Mutations in a minibinder against a family I36 peptidase inhibitor

The target was a peptidase inhibitor of family I36 from Nocardiopsis.

Target sequence: MTVLKKGLISATTAGAMLFTGTAVAAPAQAATGWDRCPHGYACLFSQPDGQGTIGIFKYGSPDLRQQGLDDNVRSVWNRAGATLALFSGYNHIGLTTTFPAYDHPSNSTDTEAGSAKVAW

Starting binder sequence: DNLNFNLDKSIIKLSEKMFFADNPEDGRKIYEKMRKKYSKIDIIRALMVIVKMTEEDAIRFVAKLD

Folding the sequences together gives this model.
């Protein structure tokens, strides 16, 4: 009886979380990483490898503070069918970097981005 | 550098306006105006210089408007 309550003995703690567990792993995995970026959209992430806060854009943002990504874009995946442009200033001022249409995931290192635009 | 030398102010300004258009319909109107004076190739090259598009993306962008 008590052992069942401990769940952490074998079923959950060592392997259950994501590696060997059952119910817990699937929802947690779906909520992180690159796979959060839908096809047809441009995605910016606050951490490398598609981790952290995600901004998902069809057209872009005049001010990445609105997404909590200002000066904190660490990885990028442009799944949109058009060029994604990043700007160091707000309102699309100060073009710094572009990513081609249907690009691959990439770790953008320390790019100070204030706004973004997808070339529809 | 040579692409900049060959670009006049009109194609530069119109290419920026086209790229920054809020939607494809507004972009197409600008493109149609540009095509009365500029070739498709000139417009593709302007996009590559002005907004750092790859050649493939610039071709794809113009193809959507044509």
């Amino acid at each position: 009886m008590t052992v069942l309550k401990k769940g952490l003995i074998s079923a959950t703690t060592a392997g259950a979380m994501l590696f060997t567990g059952t119910a817990v792993a699937a929802p947690a995995q779906a909520a992180t990483g690159w796979d959060r970026c839908p096809h047809g959209y441009a995605c910016l992430f606050s951490q490398p490898d598609g981790q952290g806060t995600i901004g998902i854009f069809k057209y872009g943002s005049p001010d990445l503070r609105q997404q909590g990504l200002d000066d904190n874009v660490r990885s990028v995946w442009n799944r949109a069918g058009a060029t994604l442009a990043l700007f160091s200033g707000y309102n699309h001022i100060g073009l710094t970097t572009t990513f081609p249409a249907y690009d691959h995931p990439s770790n953008s290192t320390d790019t100070e981005a204030g706004s973004a635009k997808v070339a529809w | 550098d040579n692409l900049n030398f060959n670009l006049d102010k009109s194609i530069i300004k119109l290419s920026e306006k086209m790229f920054f258009a809020d939607n494809p319909e507004d972009g197409r109107k600008i493109y149609e105006k540009m095509r009365k004076k500029y070739s498709k190739i000139d417009i593709i090259r302007a996009l590559m210089v002005i907004v750092k598009m790859t050649e493939e993306d610039a071709i794809r962008f113009v193809a959507k408007l044509d």

All structures and outcomes here were computed, so stronger and weaker refer to predictions and not to measured affinities.

Round 1 combined A21M, P24S and D57F in the binder, and predicted binding was weaker than for the starting design, which remained the parent. The backbone of A21 had hydrogen-bonded to target K117 and W120, and P24 had rested against W120. D57 had hydrogen-bonded to target T83 and the backbone of A101, while lying against P100 and A101. The variant could not be placed reliably on the target. A phenylalanine side chain cannot make the aspartate's hydrogen bonds, a plausible cost, though any of the three mutations could have contributed.

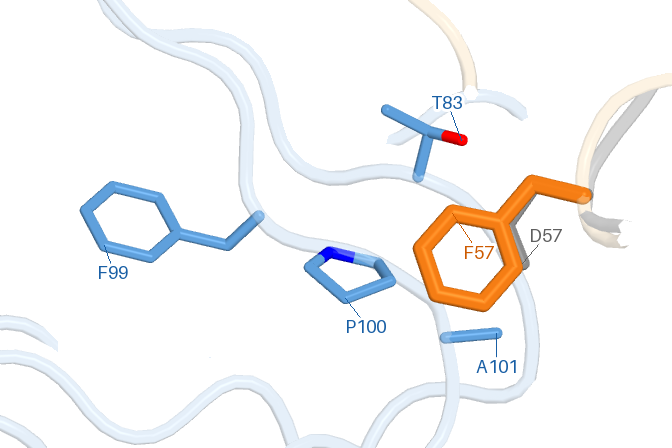
D57F laid onto the parent's pose, with the old side chain in gray, the new one in orange, and target T83, F99, P100 and A101 in blue. Throughout, dashed lines are the polar contacts of just the one model drawn; the description keeps to bonds found in a majority of the models.

In round 2, A21G alone weakened predicted binding and left the binding mode uncertain. This loop residue had bonded to target K117 and W120 through its backbone, which glycine could in principle still do. The likelier problem was flexibility, since a loop without the alanine methyl group may be less inclined to hold the shape those bonds require.

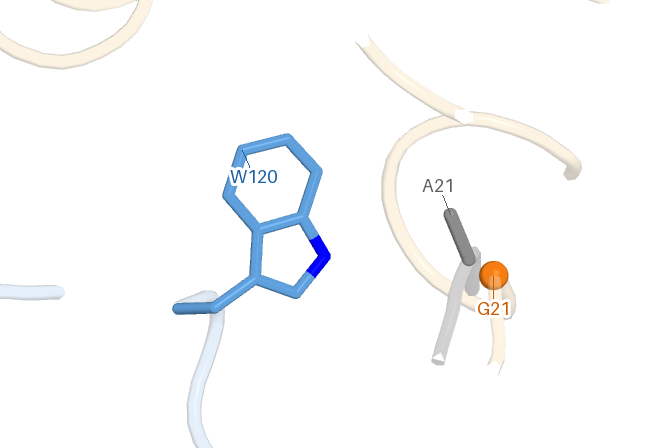
A21G superimposed on the parent's pose, beside target W120.

Round 3 brought in M18V, G27F and F61G, and the variant was predicted to bind more weakly. In the parent, M18 in helix 2 and G27 in helix 3 only grazed target W120, whereas F61 in helix 5 lay against both A119 and W120. The mutations thus removed a ring at one point around the tryptophan and added one at another. No dependable complex emerged, and their effects could not be separated.

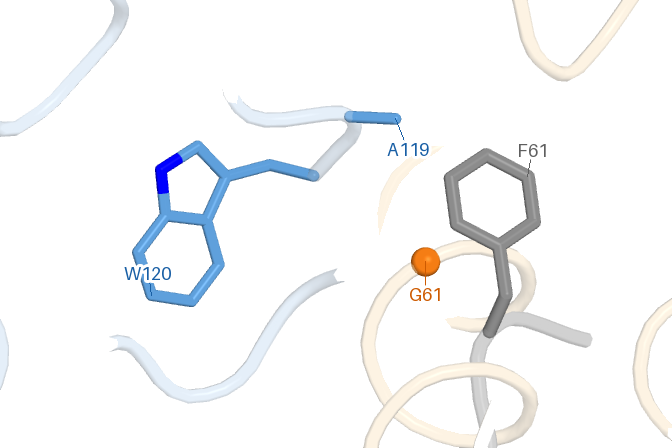
F61G with target A119 and W120.

Round 4 tried G27A, which left predicted binding about the same. The added methyl group reached target W120, turning a marginal contact into real packing. Elsewhere, however, binder A21 lost its backbone hydrogen bond to W120, and binder L65 lost its contact with that residue. The gain and the losses may have cancelled, and the mutation was not kept.

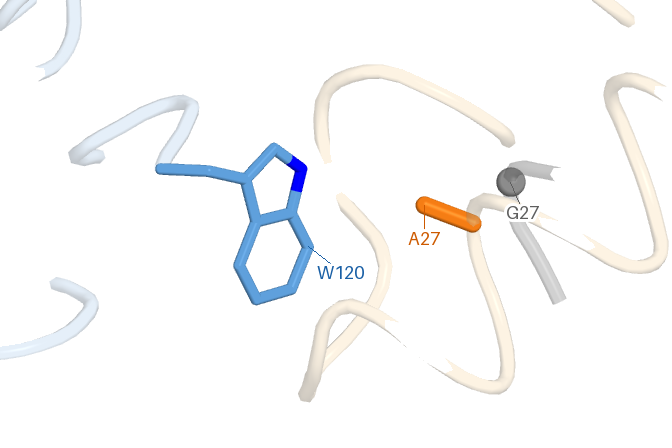
G27A next to target W120.

With R60L in round 5, predicted binding became weaker. The arginine, in helix 5, had leaned on target A101, and the leucine variant had no trustworthy placement to compare with it. Leucine is hydrophobic, but it is also shorter and branched, so it may not have reproduced the arginine's reach. Losing the charge could have mattered too.

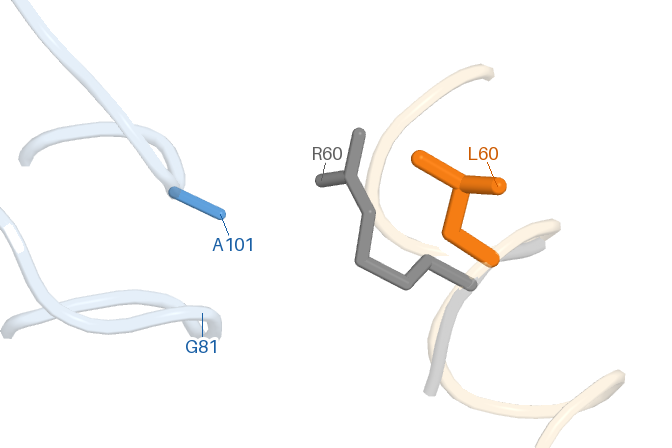
R60L laid onto the parent's pose, near target G81 and A101.

Round 6 tested G27F by itself, and predicted binding was again weaker. Glycine had sat at the very edge of contact with target W120, and with phenylalanine there the complex was no longer well defined. Since alanine had been tolerated, the position probably had room for a methyl group but not for an aromatic ring.

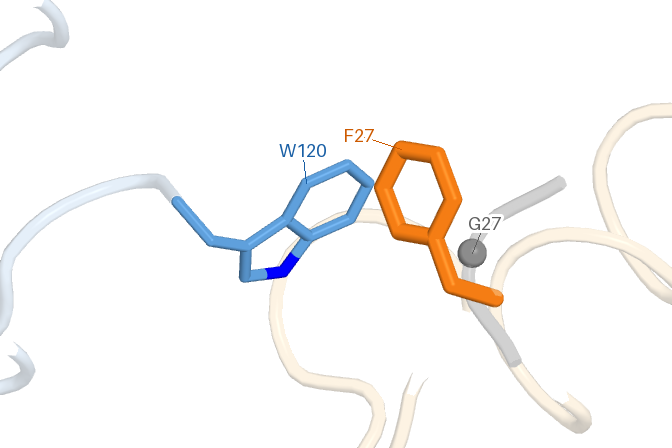
G27F overlaid on the parent's pose, with target W120.

Round 7 introduced P24Y, F61M and L65V together, and predicted binding was much stronger. All three positions touched target W120 both before and after, so the same tryptophan now met a different set of side chains. Helix 2 of the binder also engaged differently. M18 gained a backbone hydrogen bond to W120 and settled against it, and F19 exchanged its contact with target K117 for one with T83. In the adjoining loop, A21 lost its bond to W120.

An aromatic tyrosine, a flexible methionine and a compact valine may have made a better-fitting pocket for the indole ring, but no single mutation could be given the credit. This variant became the parent.

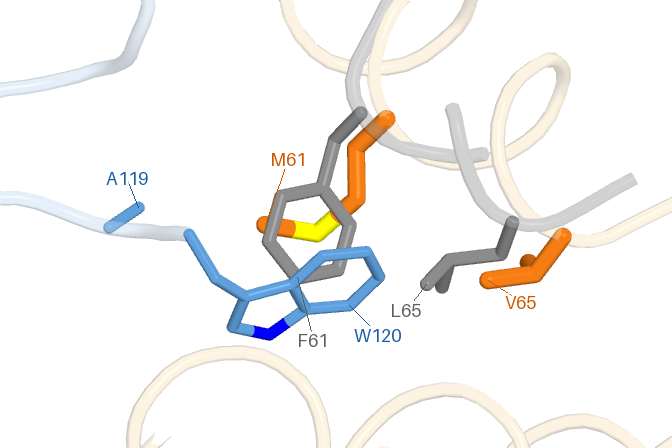
F61M and L65V with target A119 and W120.

In round 8, A21M, N23V and Y24I made predicted binding much weaker than that of the new parent. A21 had supplied a backbone hydrogen bond to target K117, N23 had brushed W120, and Y24 had lain against it. The variant's position on the target was unresolved. Two adjacent beta-branched residues where the loop enters helix 3 might have distorted this side of the pocket, although the lost aromatic ring or the larger residue at 21 could equally have been responsible.

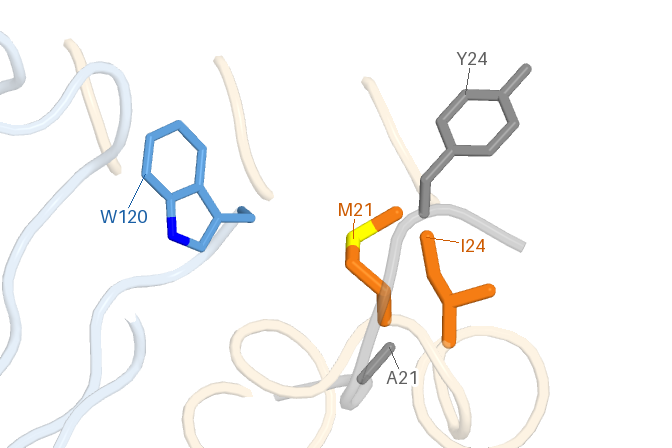
A21M and Y24I around target W120.

Round 9 made the single mutation K64V, and weaker predicted binding followed. The lysine in helix 5 had both hydrogen-bonded to the backbone of target W120 and rested against that residue. Valine made no consistent contact with the target, and binder M53 also lost touch with target T83. The site seemed to need lysine's long aliphatic stem and polar tip, neither of which valine offers.

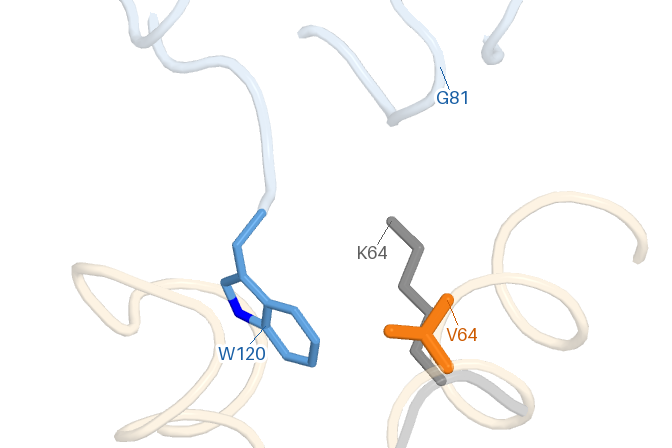
K64V with target G81 and W120.

V51H, in round 10, made no appreciable difference to predicted binding. Valine and histidine alike only skimmed target L95 and T98 from helix 4, although the neighbouring binder residue K52 picked up a packing contact with T98. Position 51 was probably too peripheral for this swap to count, and the parent kept its valine.

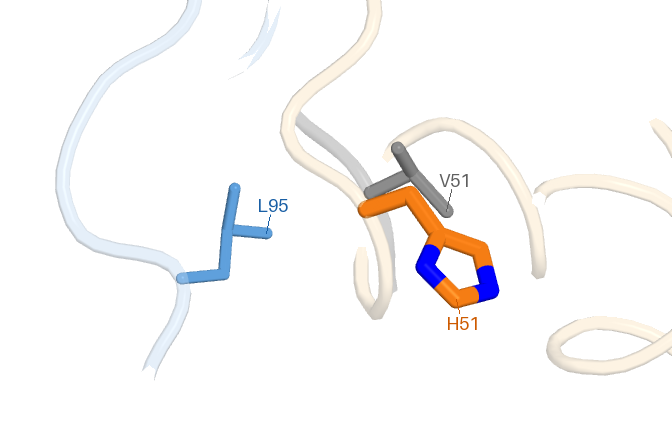
V51H beside target L95.

Round 11 tested N23I, and the variant was predicted to bind much more weakly. The asparagine had made only glancing contact with target W120, and the variant gave no reliable complex, so the contacts did not explain a loss of this size. Asparagine often caps a helix or adopts turn conformations that isoleucine disfavors, and it may have played such a role just ahead of helix 3.

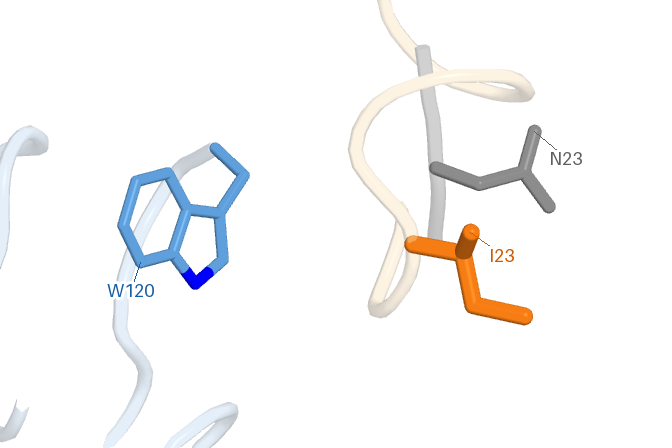
N23I near target W120.

Round 12 tested F20L, and the variant was predicted to bind more strongly. Leucine sat against target F87 and K117 from helix 2, just as phenylalanine had, so a change of partners did not account for the gain. The smaller hydrophobic side chain may simply have fitted more comfortably against the target's aromatic ring and lysine stem. F20L was carried forward into the parent.

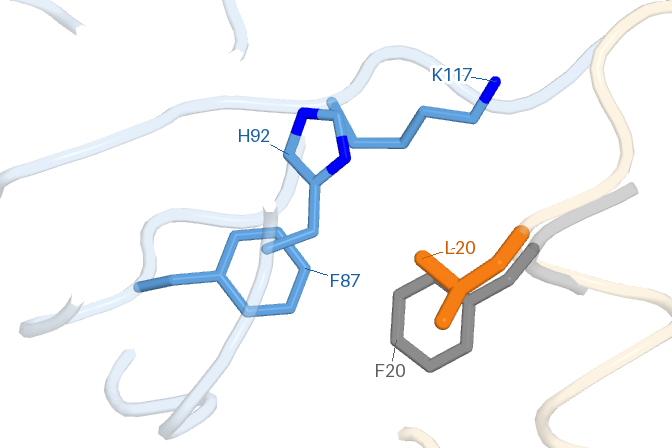
F20L with target F87, H92 and K117.

Round 13 altered helix 5 with D57P, R60Y and M61Q, giving much weaker predicted binding. D57 had held the hydrogen bonds to target T83 and the A101 backbone, R60 had lain loosely near target G81, A101 and Y102, and M61 had helped enclose W120. With no credible placement for the variant, the reasons could only be inferred. Proline cannot make those bonds and can disturb a helix, while glutamine would put a polar amide into a largely hydrophobic pocket. The tyrosine's part was unclear.

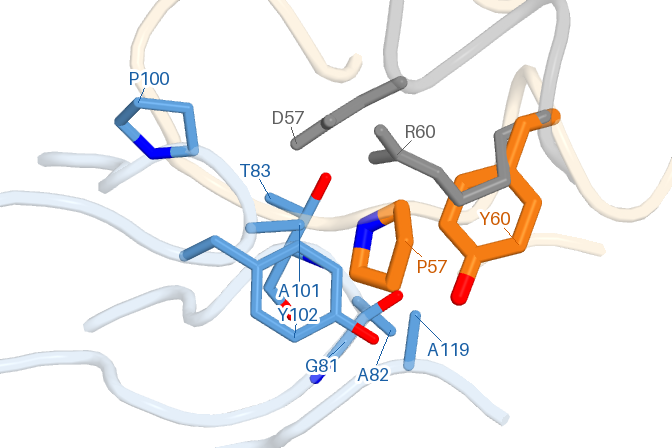
D57P and R60Y laid onto the parent's pose, among target G81, A82, T83, P100, A101, Y102 and A119.

In round 14, N23L left predicted binding much weaker. Once more, only a faint contact with target W120 had been at stake, yet the binder's placement became uncertain. Leucine is not beta-branched, so that feature of isoleucine could not explain both results. More probably, the loop depended on asparagine's small polar side chain or on its backbone preferences.

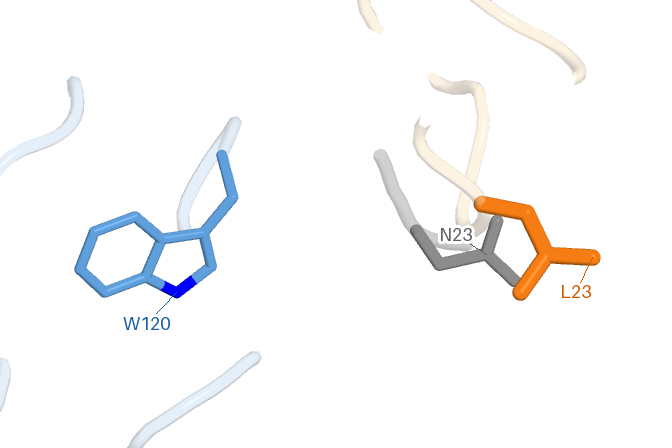
N23L beside target W120.

Round 15 combined D22S, D57L and K64M, and predicted binding came out much weaker. D22 had been only on the fringe of target K117, but D57 had hydrogen-bonded to target T83 and A101, and K64 to the backbone of W120. The new contacts could not be read with confidence. Leucine and methionine roughly preserve the size of the residues they replaced while lacking their polar groups, so lost hydrogen bonds were a reasonable explanation, though an effect of D22S on the loop could not be excluded.

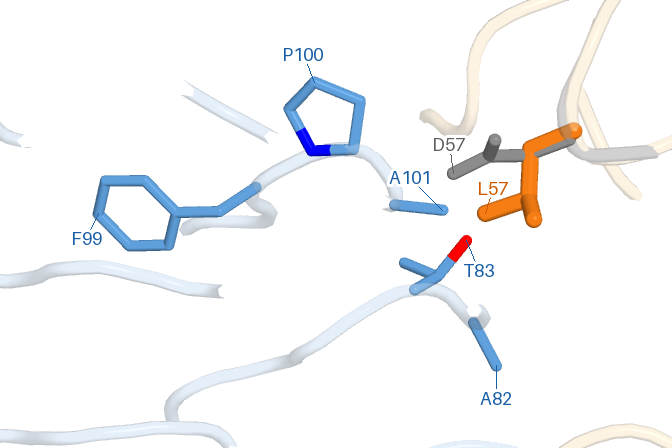
D57L superimposed on the parent's pose, with target A82, T83, F99, P100 and A101.

In round 16, E16F strengthened predicted binding. The glutamate in helix 2 had made no lasting contact with the target, whereas phenylalanine reached target L95. Binder K52, which also lay against L95, gained a hydrogen bond to the backbone of target T96. Packing was lost between binder M18 and target W120 and between binder D57 and target A101, although both pairs kept their hydrogen bonds. Covering the leucine with a hydrophobic ring apparently outweighed these losses, and the mutation was kept.

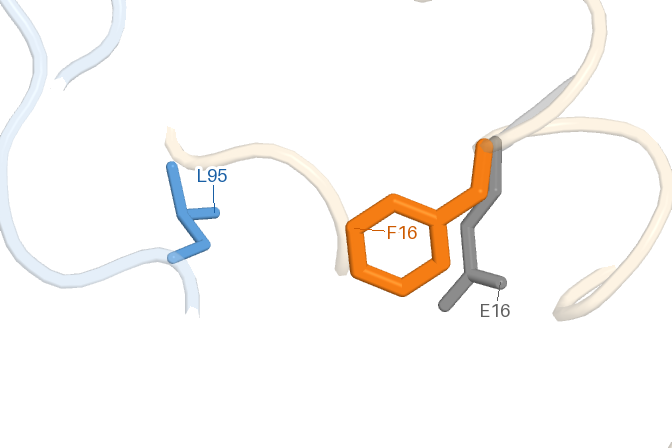
E16F with target L95.

The best design overall was the round 16 variant, which carried E16F, F20L, P24Y, F61M and L65V. Its predicted binding was much stronger than that of the starting design, and its interface was modelled with confidence.

Final binder sequence: DNLNFNLDKSIIKLSFKMFLADNYEDGRKIYEKMRKKYSKIDIIRALMVIVKMTEEDAIRMVAKVD

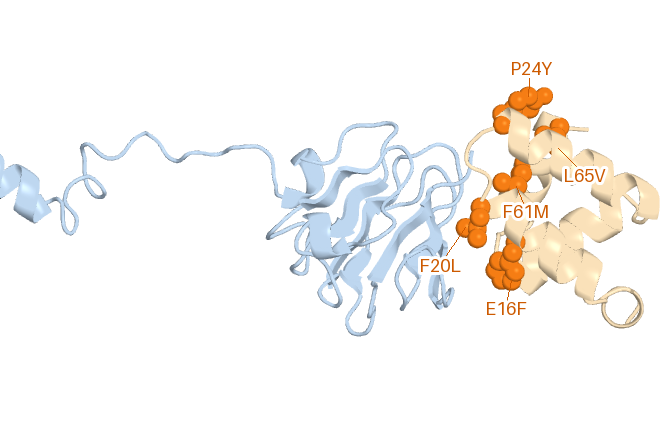
The whole final complex, with the target in pale blue, the binder in pale orange and the side chains that differ from the start as orange spheres.

Taken together, the predictions favored a binder that surrounded target W120. Binder Y24, M61 and V65 did this as a set, with one aromatic and two aliphatic side chains, supported by a backbone hydrogen bond from M18 and by the long, polar-tipped K64. They also favored hydrophobic residues along binder helix 2, with phenylalanine at 16 against target L95, F19 against T83, A85 and A119, and leucine in preference to phenylalanine at 20 against F87, H92 and K117. Around that packing, the best model retained hydrogen bonds from binder D57 to target T83 and A101, from binder K52 to T96 and T98, and from the binder's A21 backbone to K117.

The predictions disfavored isoleucine or leucine in place of binder N23, glycine at 21, a bulky ring at 27, leucine at 60 and valine at 64. Every variant that replaced D57 was also predicted to bind more weakly, though always alongside other mutations, so a short hydrogen-bonding side chain remained the safer choice there.